The target is a bacterial thioredoxin family protein.

Target sequence: MLKEINEACLDGFLVHPVAVLIFSSPWCTSCKKLATSLEGLCRRLESRVAFGMCDISANPSIPSKMQVFSVPALIVFKEGREVRRLQGQASEAEISKALEVYL

Starting minibinder sequence: MSMELLREALRRAKEIIRENGATFRITKSDDGREYEFEIISKKGRELTLLLKLEDDDNLYAIIGDDDMVTISRIKSLDQVDKMMKRVQ

All structures and effects on binding described here come from computation, not from experiment.

The first design replaces binder Asp66, a loop residue whose backbone hydrogen-bonds to the backbone of target Thr29, with Gln. The replacement is predicted to leave an equally good binder. Gln66 makes the same hydrogen bond, which probably explains why removing the negative charge matters so little. The starting sequence remains the parent, the best design so far, on which each new design is built and against which it is judged.

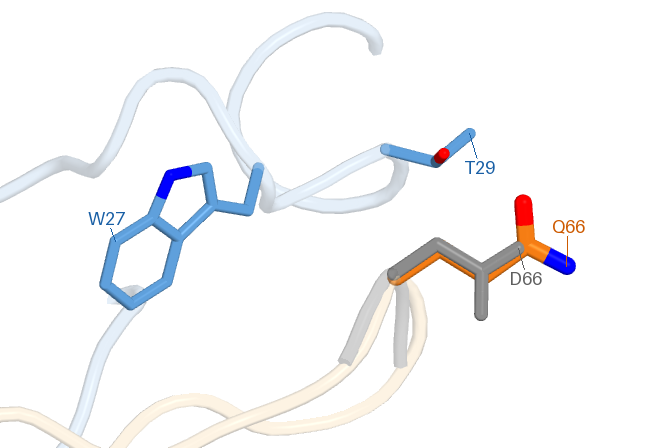
Asp66 to Gln near target Trp27 and Thr29, with the old side chain in gray, the new one in orange and target residues in blue. Throughout, dashed lines are the polar contacts of just the one model drawn; a bond that most other predictions lack is treated as absent in the text.

Binder Tyr60, on the fourth strand, lies against target Pro60, Ser61 and Ser64, and the next design changes it to Leu. The sequence containing Tyr60 to Leu is predicted to bind the target far more loosely. Leu60 keeps only the contact with Pro60. A shorter, branched side chain apparently cannot cover this helical patch as a flat aromatic ring does, and Tyr60 is retained.

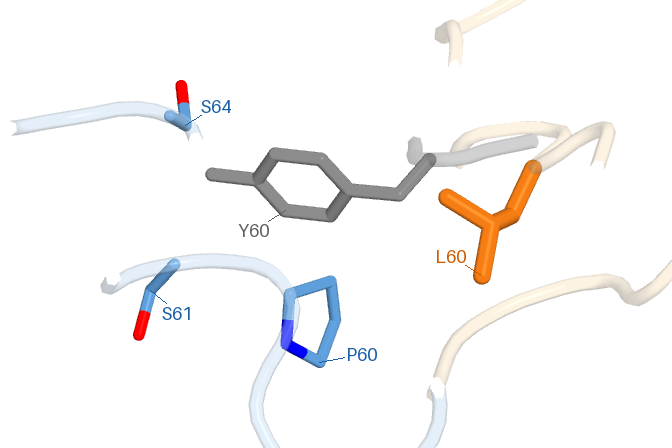
Tyr60 to Leu, with target Pro60, Ser61 and Ser64.

Arg73 to Trp alters a residue on the binder's fifth strand that only grazes target Ser64. All told, this variant binds the target more weakly in the prediction. Trp73 rests against target Pro63, Ser64 and Phe69 and hydrogen-bonds to Ser64, while binder Tyr60 loses its contact with target Ser61. The bulky indole may gain its contacts at the cost of the fit nearby. The parent keeps Arg73.

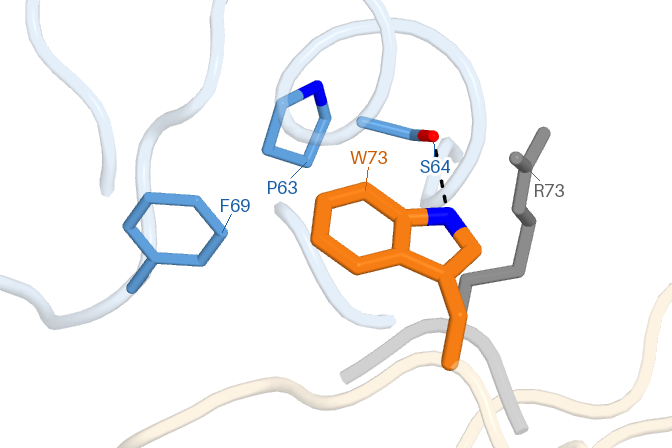
Arg73 to Trp, with target Pro63, Ser64 and Phe69.

Val87, in the binder's second helix, makes no lasting contact with the target and is replaced by Leu. With this replacement introduced, the computed affinity holds steady. Leu87 also stays clear of the target, as is reasonable for a conservative exchange away from the interface. It is not carried forward.

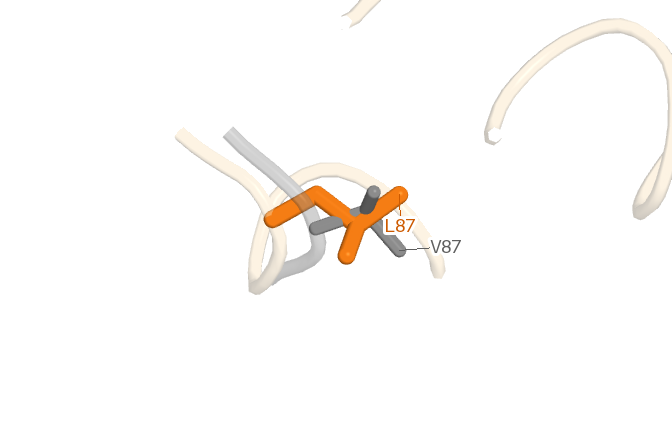
Val87 to Leu, with no target residue close enough to be drawn.

Another design at binder Arg73 puts Gln in place of the side chain that brushes target Ser64. Applied to this binder, the replacement is predicted to be neutral for binding. Gln73 meets Ser64 just as lightly, suggesting that the positive charge contributes little here. The parent is unchanged.

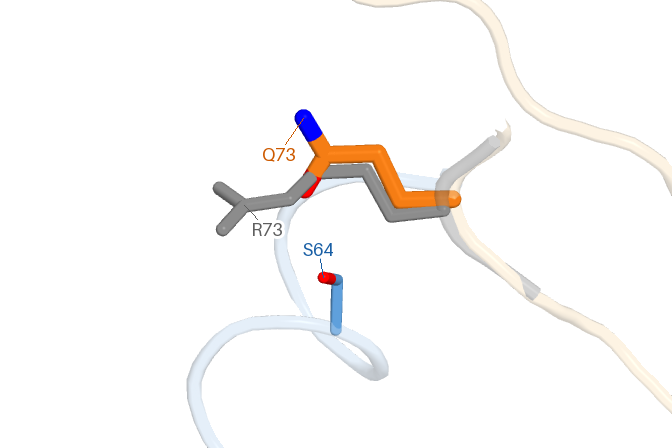
Arg73 to Gln, with target Ser64.

Leu49 to Gly removes a side chain from the binder's third strand that has no consistent contact with the target. In comparison to the parent, the binder carrying it shows a gain in predicted affinity. Gly49 makes no consistent contact either, so the contacts do not explain the result. Its neighbors, binder Thr48 and Leu50, both touch target Trp27, and a more flexible backbone between them might help them settle against the ring. This design becomes the parent.

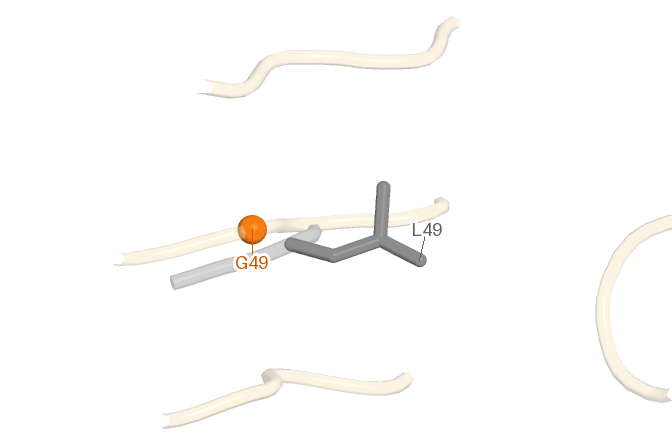
Leu49 to Gly, with no target residue close enough to be drawn.

Binder Ile71, on the fifth strand, nestles against target Ile56, Pro60 and Phe69 and forms a backbone hydrogen bond with the backbone of Phe69. Ile71 to Tyr is predicted to leave a far weaker binder. The complex can no longer be modelled with confidence, so no contacts can be assigned to Tyr71. A likely reason is that the hydrophobic site suits a compact aliphatic group and has no room for a long ring with a polar tip. Ile71 stays.

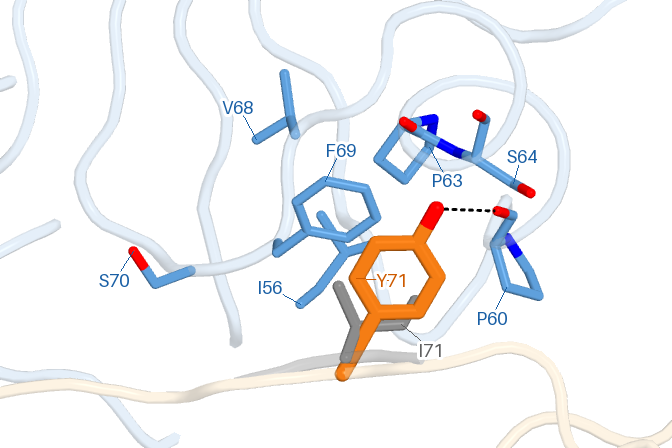
Ile71 to Tyr, with surrounding target residues including Ile56, Pro60 and Phe69.

Binder Arg73, still only in marginal contact with target Ser64, is next changed to His. The sequence containing Arg73 to His is expected to bind with unchanged tightness. His73 likewise only skims Ser64, and it is not adopted. Arg, Gln and His all remain at the edge of the interface and fare alike, which suggests that the trouble with Trp lies in its bulk.

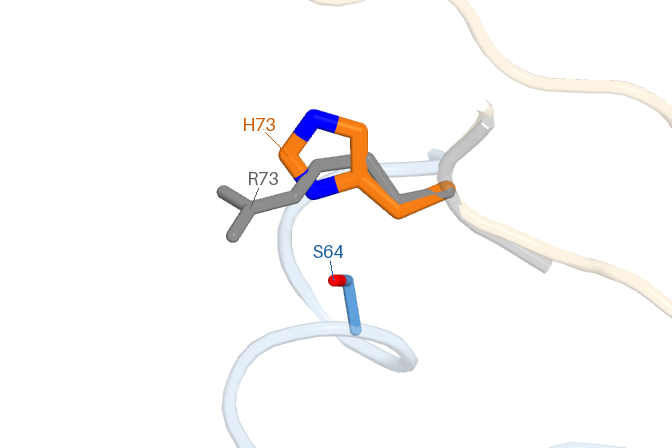
Arg73 to His, with target Ser64.

Lys52, on the binder's third strand, hydrogen-bonds to the backbone of target Ser57 and is replaced by Arg. Overall, the Lys52 to Arg variant is predicted to bind more weakly. Arg52 keeps both the positive charge and the bond to Ser57, so the contacts offer no clear cause. The broad guanidinium group may fit this spot less comfortably than the small amino group of Lys, which is retained.

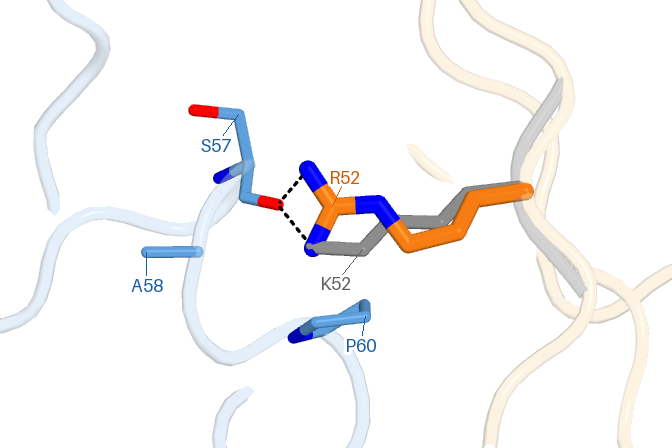
Lys52 to Arg, with target Ser57, Ala58 and Pro60.

Gly49 to Ala adds a methyl group at a binder position that has no steady contact with the target in the parent. With it introduced, the predicted affinity falls. Ala49 makes a faint contact with target Trp27, which brings no evident benefit. Since both Leu and Ala fare worse than Gly, the advantage may lie in the backbone freedom that comes with having no side chain. The parent keeps Gly49.

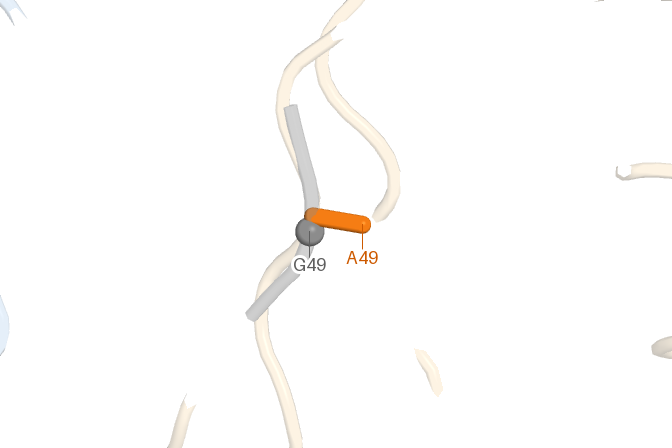
Gly49 to Ala, with no target residue close enough to be drawn.

In the current parent, the backbone of binder Asp66 hydrogen-bonds to the backbones of both target Thr29 and Ser30, and this design replaces it with Pro. The replacement is predicted to be neutral for binding the target. Pro66 preserves both bonds. Proline has no amide hydrogen to donate, so the binder presumably uses its carbonyl oxygen here, in a loop shape that tolerates the ring. Asp66 stays.

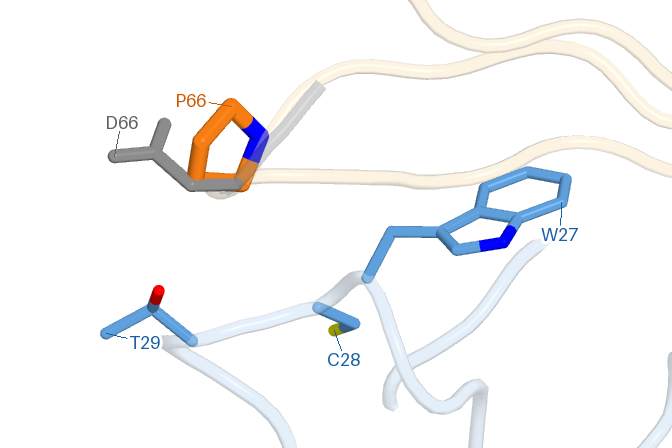
Asp66 to Pro, with target Trp27, Cys28 and Thr29.

Leu50, on the binder's third strand, sits against target Trp27 and Ser57 and is changed to Met. Compared with the parent, the binder carrying Leu50 to Met shows no change in computed affinity. Met50 touches the same two residues, and a flexible hydrophobic chain of similar volume seems to fill the space equally well. It is not carried forward.

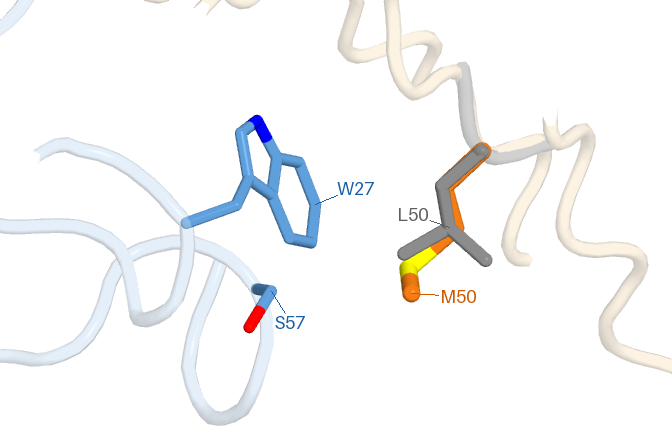
Leu50 to Met, with target Trp27 and Ser57.

Glu54 to Leu makes a hydrophobic residue of an acidic one that leans on target Pro60 from the binder's third strand. The replacement leaves an equally good binder in the model. Leu54 maintains the contact with Pro60, which probably relies on the carbon atoms of either side chain and not on charge. The parent keeps Glu54.

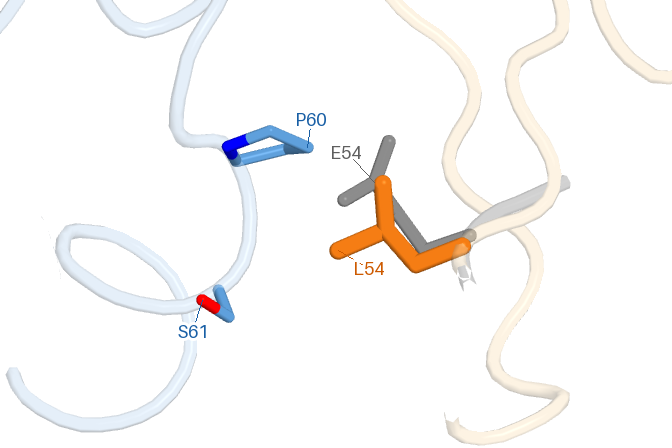
Glu54 to Leu, with target Pro60 and Ser61.

Glu36, on the binder's second strand, does not consistently reach the target and is replaced by Phe. The sequence containing Glu36 to Phe is predicted to bind about as tightly as the parent. Phe36 does reach target Trp27, but that ring already has several binder residues against it, and one more may add little. The replacement is not kept.

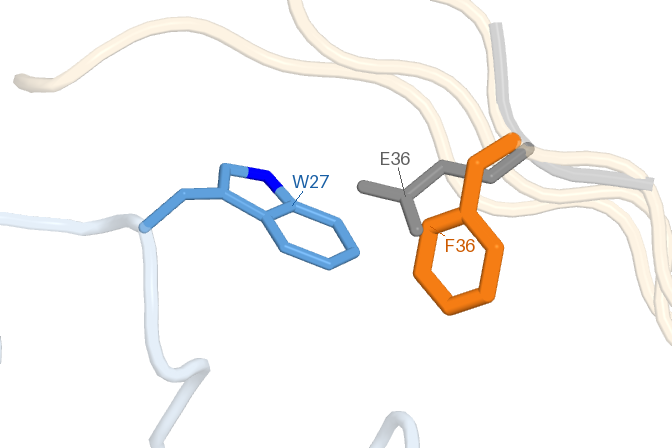
Glu36 to Phe, with target Trp27.

Tyr60 to Phe removes the hydroxyl from the binder ring that spans target Pro60, Ser61 and Ser64. On balance, this variant binds the target no differently in the prediction. Phe60 holds on to Pro60 and Ser64 but loses Ser61, while binder Lys52 gains a hydrogen bond to the backbone of target Ala58 and a contact with Pro60. Set beside the large predicted loss with Leu, this suggests that the ring and its reach to Ser64 matter more than the hydroxyl or the Ser61 contact. Tyr60 remains in the parent.

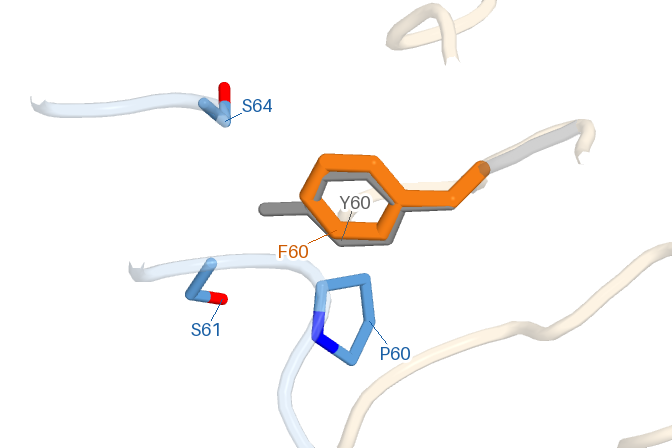
Tyr60 to Phe, with target Pro60, Ser61 and Ser64.

Asp66 to Lys reverses the charge of the binder loop residue that is hydrogen-bonded, backbone to backbone, to target Thr29 and Ser30. With Lys introduced, the modelled affinity holds steady. Both bonds persist, and the similar results for Asp, Gln, Pro and Lys point to a position that acts through its main chain. The parent is unchanged.

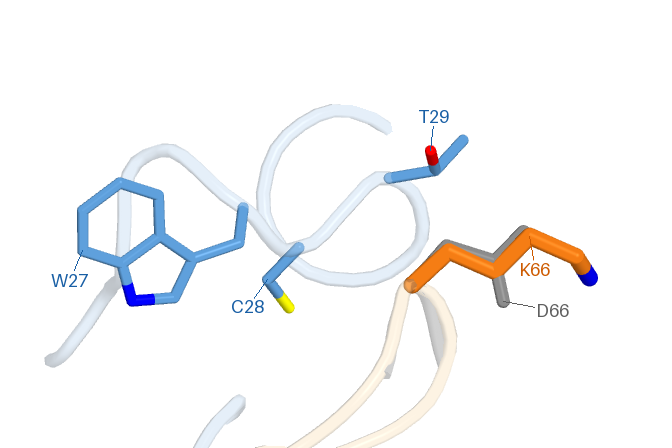
Asp66 to Lys, with target Trp27, Cys28 and Thr29.

Binder Leu50, in contact with target Trp27 and Ser57, is now replaced by Tyr. In this binder, the replacement is predicted to be strongly detrimental to binding. Tyr50 still meets Trp27 but loses Ser57. Given that Met is tolerated, the space probably accepts a medium-sized, pliable side chain but not a large, rigid ring. Leu50 is retained.

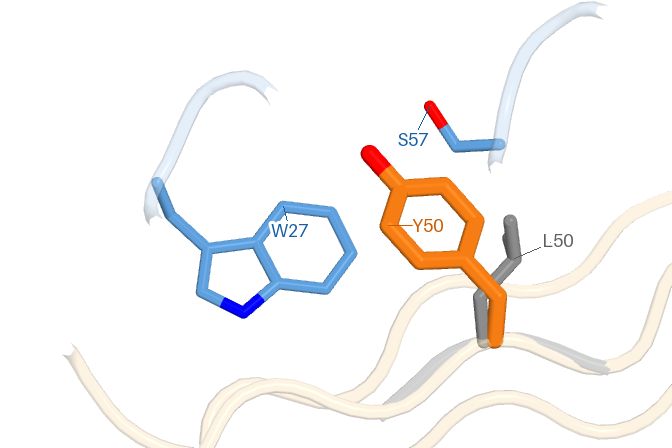
Leu50 to Tyr, with target Trp27 and Ser57.

Thr48, on the binder's third strand, rests against target Trp27 and is changed to Asn. Relative to the parent, the binder carrying Thr48 to Asn shows a gain in predicted affinity. Asn48 touches the same residue, so the contacts alone do not account for the difference. Its planar amide may lie against the indole more favorably than the branched side chain of Thr. This design, with both Asn48 and Gly49, becomes the parent.

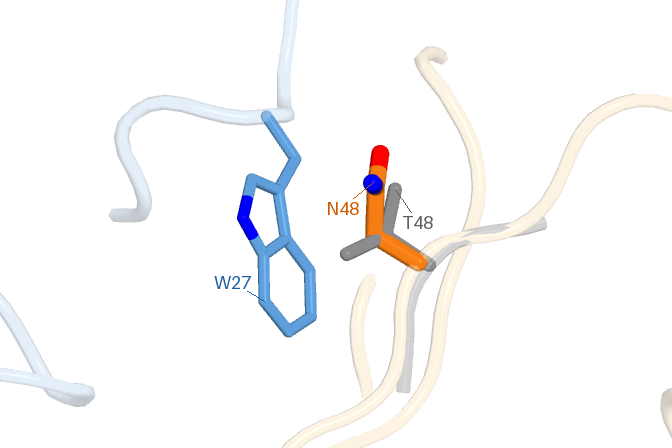
Thr48 to Asn, with target Trp27.

Asp30 to Glu lengthens an acidic side chain in a binder loop that makes no lasting contact with the target. The replacement is predicted to leave an equally good binder. Glu30 keeps the charge and also stays out of the interface, so little effect would be expected. It is not adopted.

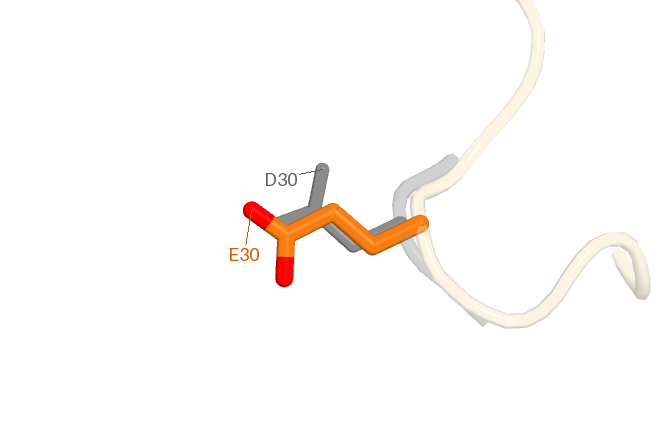
Asp30 to Glu, with no target residue close enough to be drawn.

The best design overall carries Thr48 to Asn and Leu49 to Gly. It is predicted to bind far better than the starting minibinder, and its interface is modelled with confidence.

Final sequence: MSMELLREALRRAKEIIRENGATFRITKSDDGREYEFEIISKKGRELNGLLKLEDDDNLYAIIGDDDMVTISRIKSLDQVDKMMKRVQ

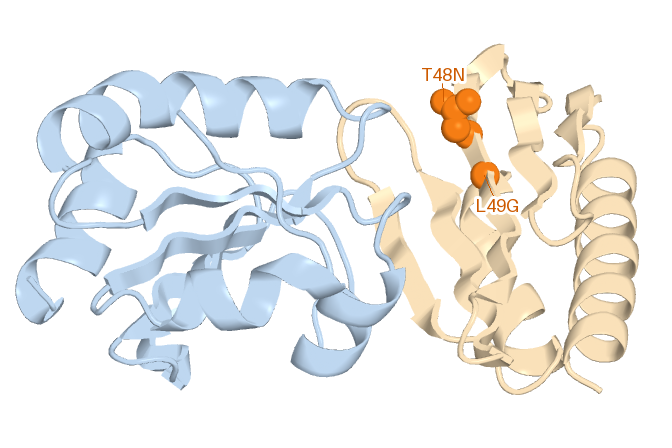
The whole final complex, with the target in pale blue, the binder in pale orange and the replaced residues 48 and 49 as orange spheres.

Against this target, the predictions favor a binder that pairs with the backbone of one loop and covers the surfaces around Trp27 and Pro60. Binder Val69 and Ile71 form backbone hydrogen bonds with target Val71 and Phe69, respectively, and binder residues 66 and 67 hold the backbone near target Thr29 and Ser30. Target Trp27 is covered by binder Asn48, Leu50, Ile62 and Val69, although the last two are not varied here. In this region the predictions prefer Asn to Thr at binder position 48, Gly to Leu or Ala at 49, and a medium-sized hydrophobic residue, Leu or Met, at 50. Around target Pro60 they favor a compact Ile at binder position 71, an aromatic Tyr or Phe at 60, and Lys over Arg at 52 for bonding to the backbone of target Ser57 and Ala58.

Binder positions 30, 36, 54, 66 and 87 tolerate the replacements tried, and 73 accepts Gln or His. The changes to avoid are Tyr at 50 or 71 and Leu at 60, which bring the largest predicted losses, along with Trp at 73. Extra contacts from aromatic side chains at 36 and 73 bring no predicted gain, so a close fit at the existing interface appears to count for more than added bulk around it.